# A minibinder against a Desulfobacter RNA pseudouridine synthase

The target was an RNA pseudouridine synthase from Desulfobacter, a member of the enzyme family that converts uridine in RNA to pseudouridine. The sequence used may represent a single domain of it.

Target sequence: MKEKIKIIEQGQGWICAEKPGGMSVHNDPGKDMISRLQERLGPGSTEILQPVHRLDKETSGLLLMATDRDTLAELSDLFAGGKVTKRYKALVHGHFDPPGKARGTWDSPLTKSAGGRTDPRGPGKQIEALTRYRVLDQSLHYTLLDIELFTGRKHQIRRHAKLAGHPVVGDPRYGSPRALEFLKTQKQFDAMGLHACFLQFRDKDRAVTLELPDLPPEVARLFEEDRA

Starting binder, 84 residues: MSDEILDEEGLEKLLDENLAEAFEFMSSFDGDNLEEAIEKYEKMIREMREELIKRGASKDDLQDFDIVSEYLKAEIKLKAKRKQ

Computed backbone of the complex, before any changes:
Amino acid sequence: MKEKIKIIEQGQGWICAEKPGGMSVHNDPGKDMISRLQERLGPGSTEILQPVHRLDKETSGLLLMATDRDTLAELSDLFAGGKVTKRYKALVHGHFDPPGKARGTWDSPLTKSAGGRTDPRGPGKQIEALTRYRVLDQSLHYTLLDIELFTGRKHQIRRHAKLAGHPVVGDPRYGSPRALEFLKTQKQFDAMGLHACFLQFRDKDRAVTLELPDLPPEVARLFEEDRA
Amino acid sequence: MSDEILDEEGLEKLLDENLAEAFEFMSSFDGDNLEEAIEKYEKMIREMREELIKRGASKDDLQDFDIVSEYLKAEIKLKAKRKQ
Repeated sequence: MKEKIKIIEQGQGWICAEKPGGMSVHNDPGKDMISRLQERLGPGSTEILQPVHRLDKETSGLLLMATDRDTLAELSDLFAGGKVTKRYKALVHGHFDPPGKARGTWDSPLTKSAGGRTDPRGPGKQIEALTRYRVLDQSLHYTLLDIELFTGRKHQIRRHAKLAGHPVVGDPRYGSPRALEFLKTQKQFDAMGLHACFLQFRDKDRAVTLELPDLPPEVARLFEEDRA
Repeated sequence: MSDEILDEEGLEKLLDENLAEAFEFMSSFDGDNLEEAIEKYEKMIREMREELIKRGASKDDLQDFDIVSEYLKAEIKLKAKRKQ
């Protein structure tokens, strides 16, 4: 009936699944990622099912979850210790200039709480944030970025992209309301162009690499239709 | 008289009117003479942007204008490509 949650890989004590855009990780019983994956797995199939990191509701991609308490502790420590490589693909508005300077760093400090469109940094005490980007491709009016995160502040990529003048395509909080309306009505696009496509960490002695090689179909379609 | 700073509602109306005109330009473009069309479009967009600034548009108003106007420019280019 409803689309099943796609399981990407399972390891000892963990499952990695693909979260669709528009779905919360938790705190929306029956509709969140945890509920939907638990339904697929069946009751009692695991000791626990708990995410070891978070994705924004609007963000699609890899979500790593622990299925026992020892693994939860181990993986949570890796994330907290900065021992997990996290990469995203982001579709943003506009072009970087010049194209040959198609890499850089966004390091504006951000508050712990989310910002707003007018003030993406947010109110209150600011904390270090570090985002590295590289241009992968450009269409007539979008840019596709490879993003590596070195910190994990709330909405970090979205806030940094907005501050850089290149908001994420389809971002309902930091993006242009008029661009959103145009995308919805003229391009049949009602998603956000941010996709968690790569996680890498060490599970004891074993290196684990988790990838989603393709953009979500709706994001890929928007970009390909915009090619010169 | 006519150079007065607009309030938030007046700026929103001006922005919407300008973007509607830009949309009409894109919609009426038939795919021929792309370079001439882009030059004319860019001149129109520059003039609209200058007026928005003069009337007190915020950074977000200008970002809205810039994002949508660049989107429409890309649509003009796509129309030319489809025709050829």

The site centred on a target helix carrying R178, A179, F182, Q186 and K187. Around it lay the basic residues R117 and K162 and the rings of H93, H141, Y142 and P167. The starting binder faced this surface with helices 1 and 3. Below, residues numbered up to 84 belong to the binder, and all higher numbers belong to the target.

Each step edited the parent, meaning the best design up to that point. Every structure, and every rise, fall or lack of change in binding, was a computational estimate rather than a measurement.

## Helix 1 beside target R178

The first step made the edit E12→W, and computed binding went down. The glutamate in helix 1 had only grazed target R178, whereas the tryptophan lay against it. Binder L19 also reached R178, and Y71 reached target A179. The added contact did not pay, possibly because a negative charge near the arginine was worth more than a large ring.

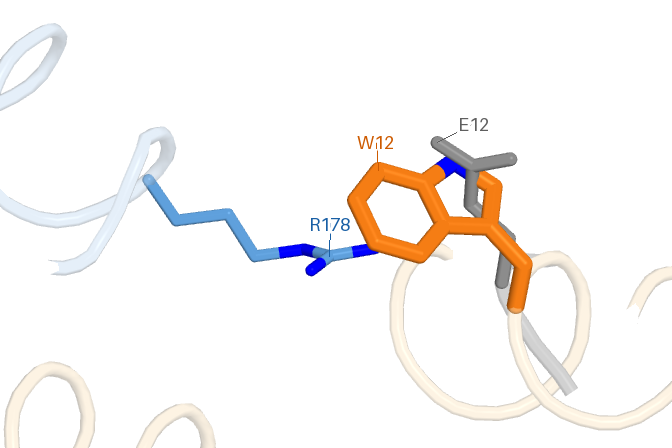
E12→W beside target R178, with the old side chain in gray, the new one in orange and the target in blue. Only one of the repeated predictions is pictured each time, with dashes for its possible hydrogen bonds; the description keeps to bonds found in a majority of the models.

L15→I, Y41→F and R82→N were tried together, and computed binding fell. Isoleucine rested against target R178 as leucine had, while positions 41 and 82 had no lasting contact with the target before or after. Binder E12 gained a backbone hydrogen bond to R178, and Q63 left target P167. The decline could not be assigned to any single edit.

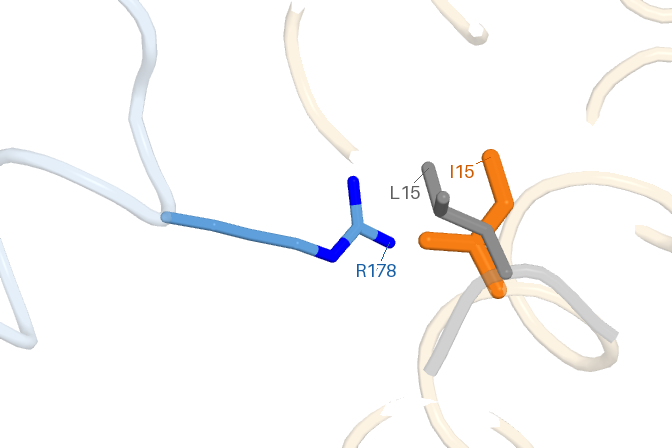
L15→I, shown with target R178.

With L15→Q alone, computed binding also went down. Glutamine still met target R178, but contacts shifted along helix 3: the salt bridge to target R117 passed from binder D64 to D60, and Q63 lost touch with P167. Leucine may have been a better partner than a polar amide for the hydrocarbon stem of the arginine.

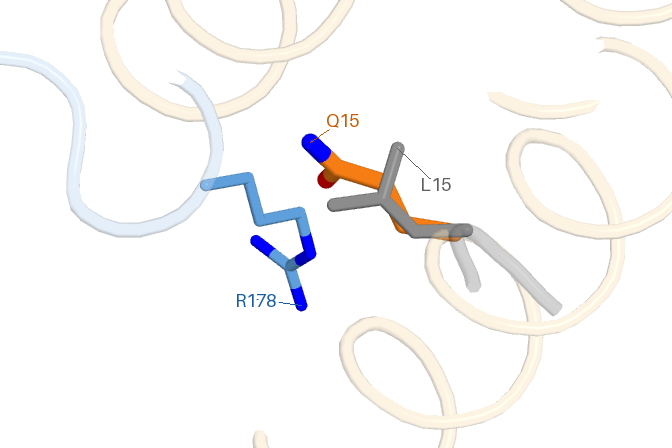
L15→Q next to target R178.

## Along the target helix, from R178 to Q186

The edit L72→V in helix 3 lowered computed binding. Leucine had leaned on the ring of target F182, and valine, a carbon shorter, made no stable contact with the target. The likeliest reading was that this position needed enough hydrophobic length to reach the phenylalanine.

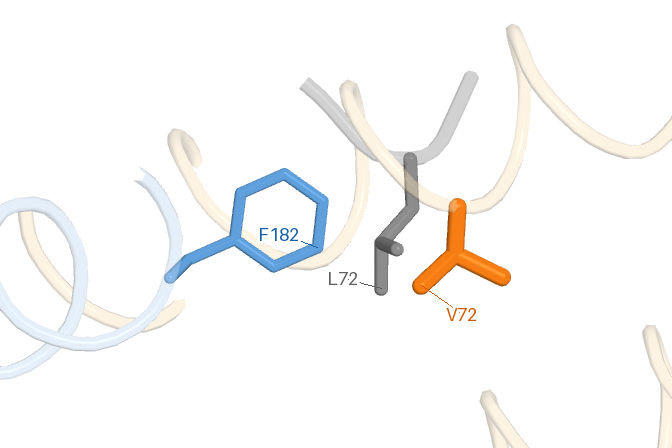
L72→V, shown with target F182.

Computed binding went down after F23→L in helix 1. Phenylalanine had lain against target Q186, and the smaller leucine held no consistent contact. Binder Y71 picked up a hydrogen bond to target H93 and a contact with A179, but these apparently did not make up for the lost reach. The starting design remained the parent.

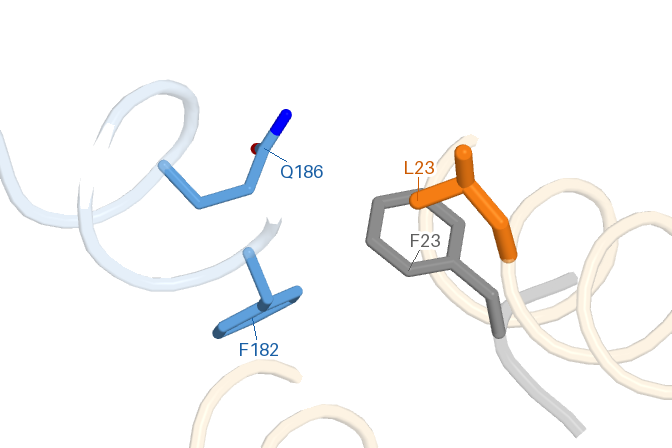
F23→L with target F182 and Q186.

The next step combined E12→D, F23→M and F29→Y, and computed binding went up, so all three edits entered the parent. Aspartate at position 12 formed a salt bridge with target R178, which the glutamate had only skimmed. M23 brushed target F182 in place of the old contact with Q186, and loop position 29 stayed off the interface. Binder D60 also gained a salt bridge to target R117. The new charge pairs were a plausible cause, although this step did not separate the edits.

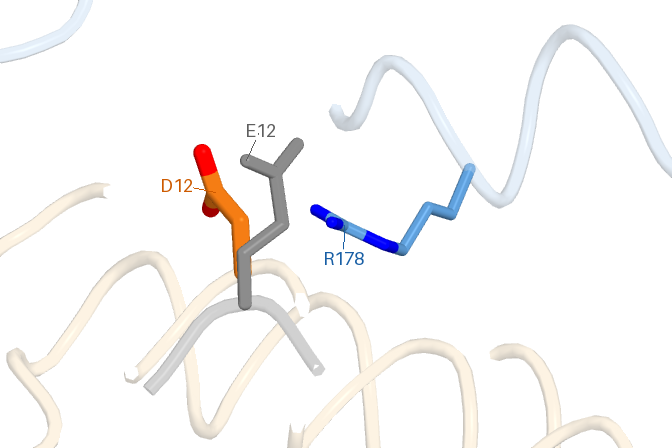
E12→D beside target R178.

## The basic patch of R117, K162 and R178

Q63→V in helix 3 sent computed binding sharply down. Valine kept the contact with target P167, and binder I67 and V68 gained contacts with P167 and A179 respectively, but D60 lost its backbone hydrogen bond to target R117. These changes hardly accounted for so large a drop. Valine branches close to the backbone and is a poor helix former, which may have unsettled this stretch.

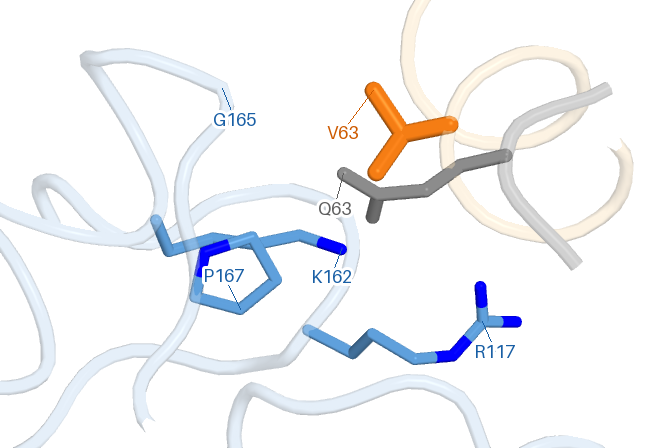
Q63→V among target R117, K162, G165 and P167.

After D61→I, computed binding went up by a large margin, and the edit was carried forward. The aspartate in helix 3 had made no regular contact with the target, and isoleucine only just reached R178. Elsewhere, binder L19 settled against R178 and Y71 against target A179. The benefit was therefore probably indirect: a hydrophobic residue here may have seated the binder's helices better against each other around the arginine.

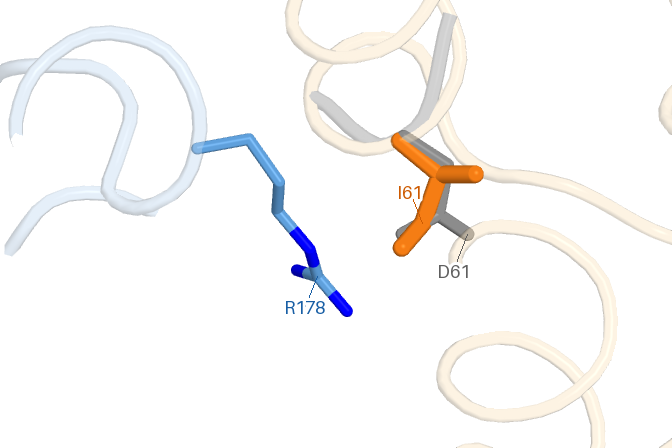
D61→I, shown with target R178.

The edit D16→E in helix 1 brought a steep fall in computed binding. Glutamate preserved the salt bridge to target R178 and added side-chain contact with it, but binder D12 lost its backbone hydrogen bond to R178, and D64 no longer nestled against target S176. With the charge unchanged, the result suggested that the extra methylene disturbed a closely fitted arrangement around the arginine.

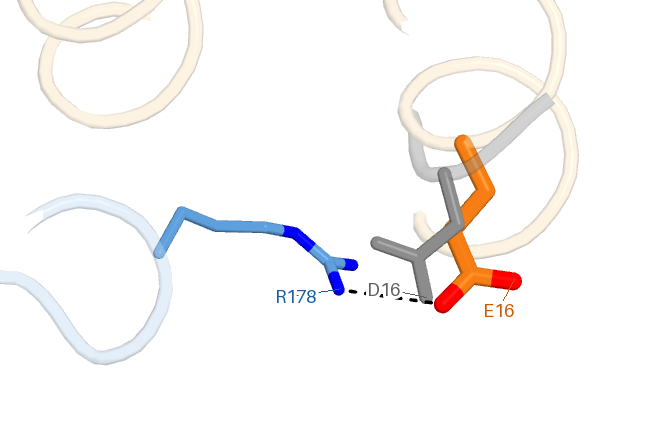
D16→E next to target R178.

When D64→S, E70→T and A74→L were made together in helix 3, computed binding went far down. In the parent, D64 had formed salt bridges with target R117 and R178 and a hydrogen bond to S176. E70 had made a backbone hydrogen bond to target H141, and A74 had lightly touched L140 and H141. The variant could not be placed reliably on the target, so its contacts were unknown. Loss of the charge at position 64 was a natural suspect, but the other edits could have contributed.

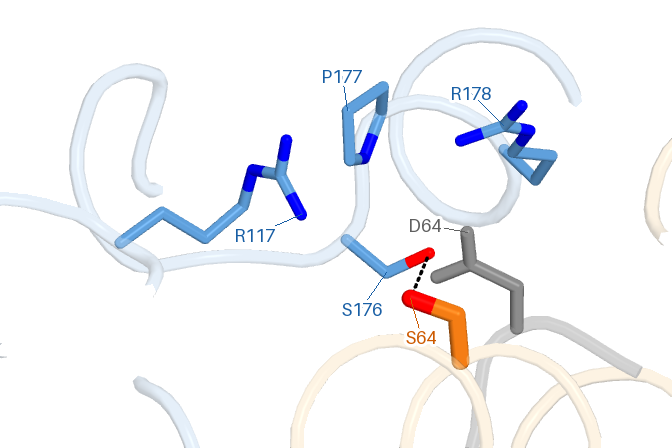
D64→S with target R117, S176, P177 and R178.

## Helix 3 across H93, H141 and the target's C-terminal end

Y71→M raised computed binding and became part of the parent. Tyrosine had sat among target H141, Y142, A179 and F182, with a hydrogen bond to Y142. Methionine gave up Y142, kept the others and reached H93. Further away, binder M23 met target Q186, and D60 and Q63 gained hydrogen bonds to T118 and R117 respectively, while some contacts lapsed, including that of I67 with A179. A flexible chain may have fitted this ring-lined spot more easily than a rigid aromatic group.

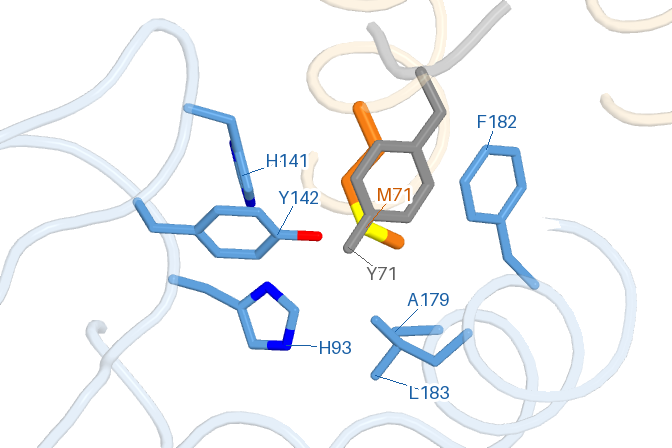
Y71→M among target H93, H141, Y142, A179, F182 and L183.

K81→R left computed binding about where it was, and the parent kept lysine. The lysine had hydrogen-bonded to the backbone of target R227 and A228 and rested against A228. Arginine retained only the bond to R227, while binder D60 gained a salt bridge with target R117. Either long, basic side chain seemed adequate at this end of the helix.

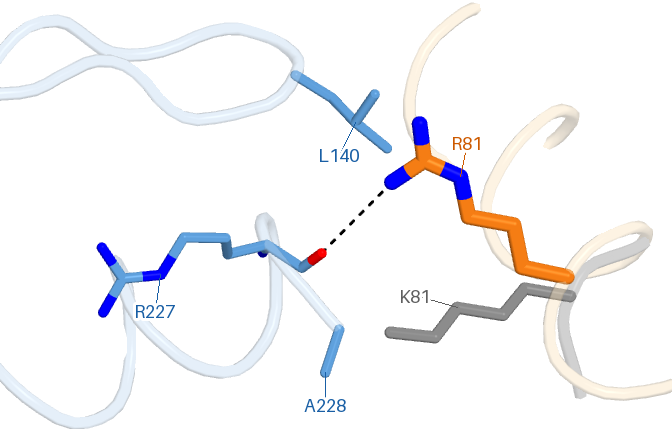
K81→R with target L140, R227 and A228.

Computed binding went down with M71→F. Like methionine, phenylalanine touched target H93, H141 and F182, but it exchanged A179 for Y142 and L183. Binder I67 regained A179, and D60 formed a salt bridge with target R117. Both aromatic residues tried here had now ranked below methionine, which supported the idea that a bulky ring fitted poorly despite its broad contact.

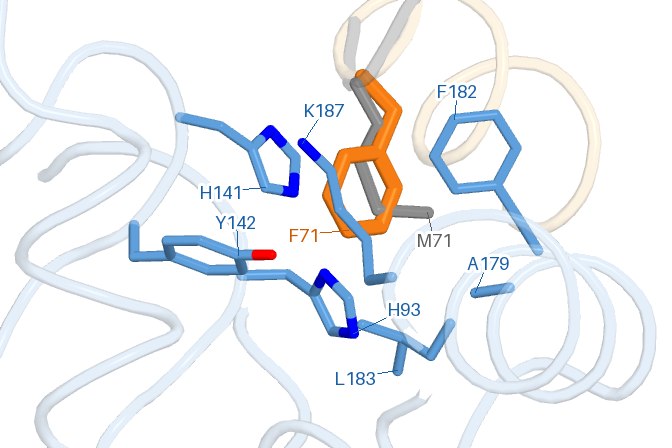
M71→F among target H93, H141, Y142, A179, F182 and L183.

The edit I67→R drove computed binding down heavily. Isoleucine had been tucked against target H93 and P167. Arginine kept H93 and hydrogen-bonded to the backbone of G165, but it lost P167 and the binder shifted on the target. Binder D60 lost contacts with R117, and M26 replaced M23 against Q186. A long, positive side chain was probably a poor match for a compact hydrophobic contact on an already basic surface.

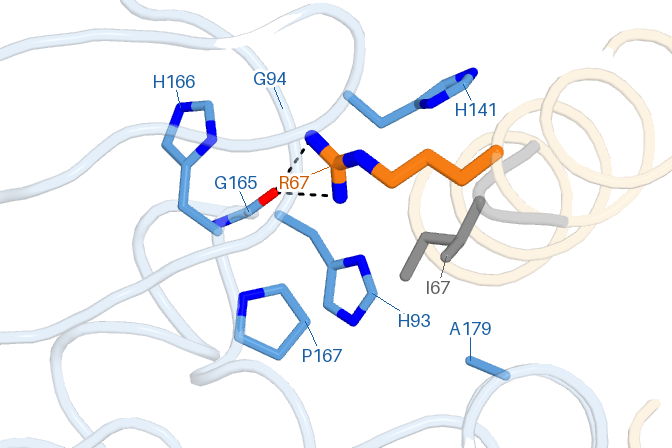
I67→R with target H93, H141, G165, P167 and A179.

Computed binding held roughly steady after K77→H, and the edit was not kept. Lysine and histidine both lay against target L140, and no other contact changed. This contact appeared not to depend on a full positive charge or on one particular shape.

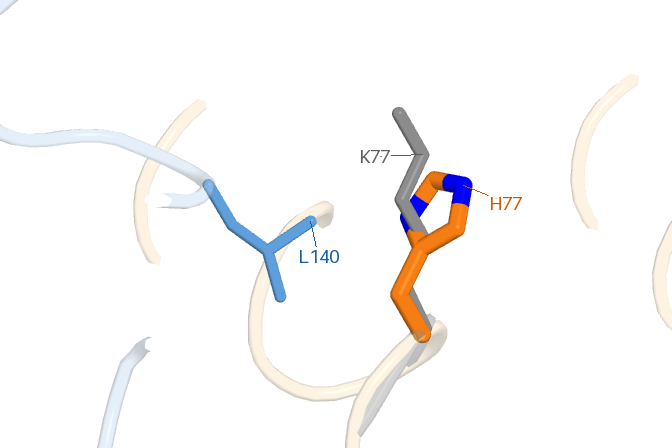
K77→H beside target L140.

## Around target F182 and P167

M23→F, which restored the starting residue, made little difference to computed binding, so methionine stayed. Both side chains touched target F182 and Q186, although with phenylalanine binder K81 lost its hydrogen bond to the backbone of target R227. Both seemed to have the reach that leucine lacked. The tie also hinted that F23→M had not driven the earlier combined gain, though the parent had changed since then.

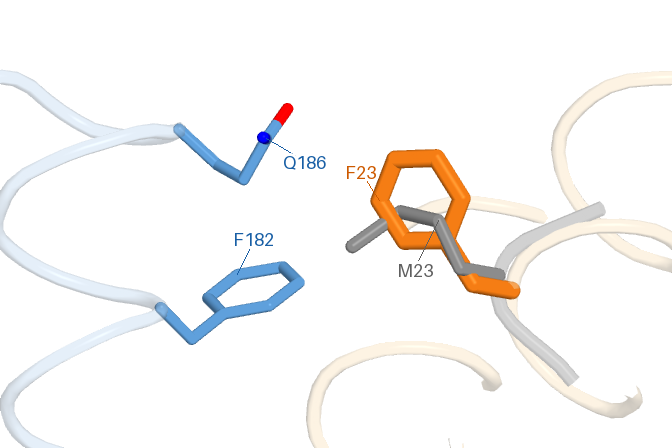
M23→F with target F182 and Q186.

With M71→S, computed binding was essentially unchanged, and the parent retained M71. Serine lost target H93 and A179 but stayed in touch with H141 and F182 and added a hydrogen bond to H141. Binder A74 also met H141, while V68 left A179 and L78 left D226. Binder E75 was no longer close to the like-charged target D226. These gains and losses may have cancelled, and avoiding a ring seemed to matter more here than filling the space.

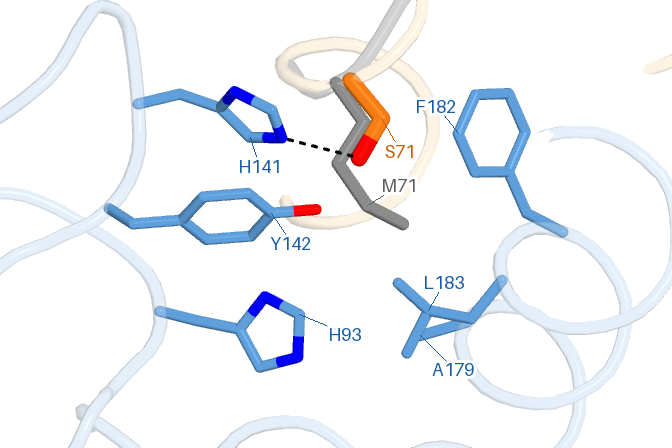
M71→S among target H93, H141, Y142, A179, F182 and L183.

Q63→M moved computed binding neither clearly up nor down and was not adopted. Glutamine had hydrogen-bonded to target R117 and K162. Methionine lost those bonds but lay along K162, G165 and P167, and binder D60 traded its hydrogen bonds to R117 and T118 for a salt bridge with R117 and contact with T118. Set beside the valine result, this suggested that length and helix compatibility mattered more than polarity at position 63.

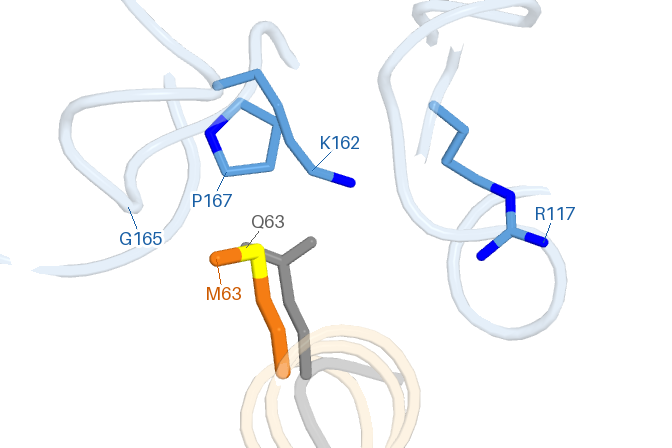
Q63→M with target R117, K162, G165 and P167.

## The whole interface

The best design of the series carried E12→D, F23→M, F29→Y, D61→I and Y71→M. Its computed binding was far above that of the start, and its interface was predicted with confidence.

Final sequence: MSDEILDEEGLDKLLDENLAEAMEFMSSYDGDNLEEAIEKYEKMIREMREELIKRGASKDILQDFDIVSEMLKAEIKLKAKRKQ

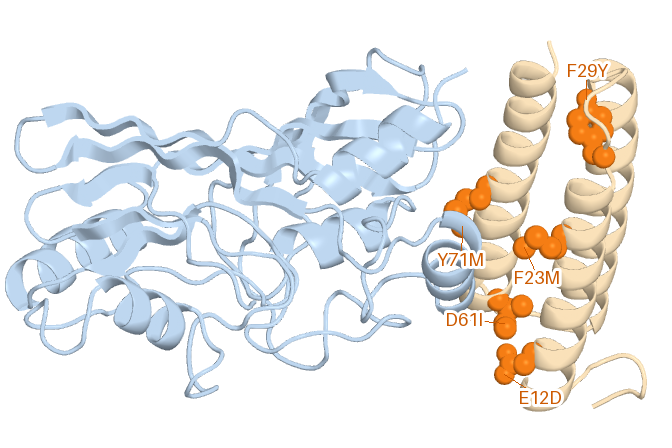
The whole final complex, with the target in pale blue, the binder in pale orange and the side chains that differ from the start as orange spheres.

The predictions favored a binder that met the target's basic patch with well-placed acids. Binder D12, D16 and D64 paired with target R178, D64 also with R117, and D60 with K162. Hydrophobic L15, L19 and V68 lined R178, with isoleucine strongly preferred to aspartate at nearby position 61.

Across the rest of the site, they favored mostly hydrophobic side chains of suitable reach: isoleucine at 67 against target H93 and P167, leucine at 72 against F182, and methionine or phenylalanine at 23 against F182 and Q186. Position 71 did best with methionine or serine, and position 63 with glutamine or methionine. Position 77 accepted lysine or histidine, and 81 lysine or arginine.

The predictions disfavored an aromatic ring at 71, tryptophan at 12, glutamine at 15, leucine at 23 and valine at 72. They weighed most heavily against glutamate at 16, valine at 63, arginine at 67 and the combined edit that removed D64.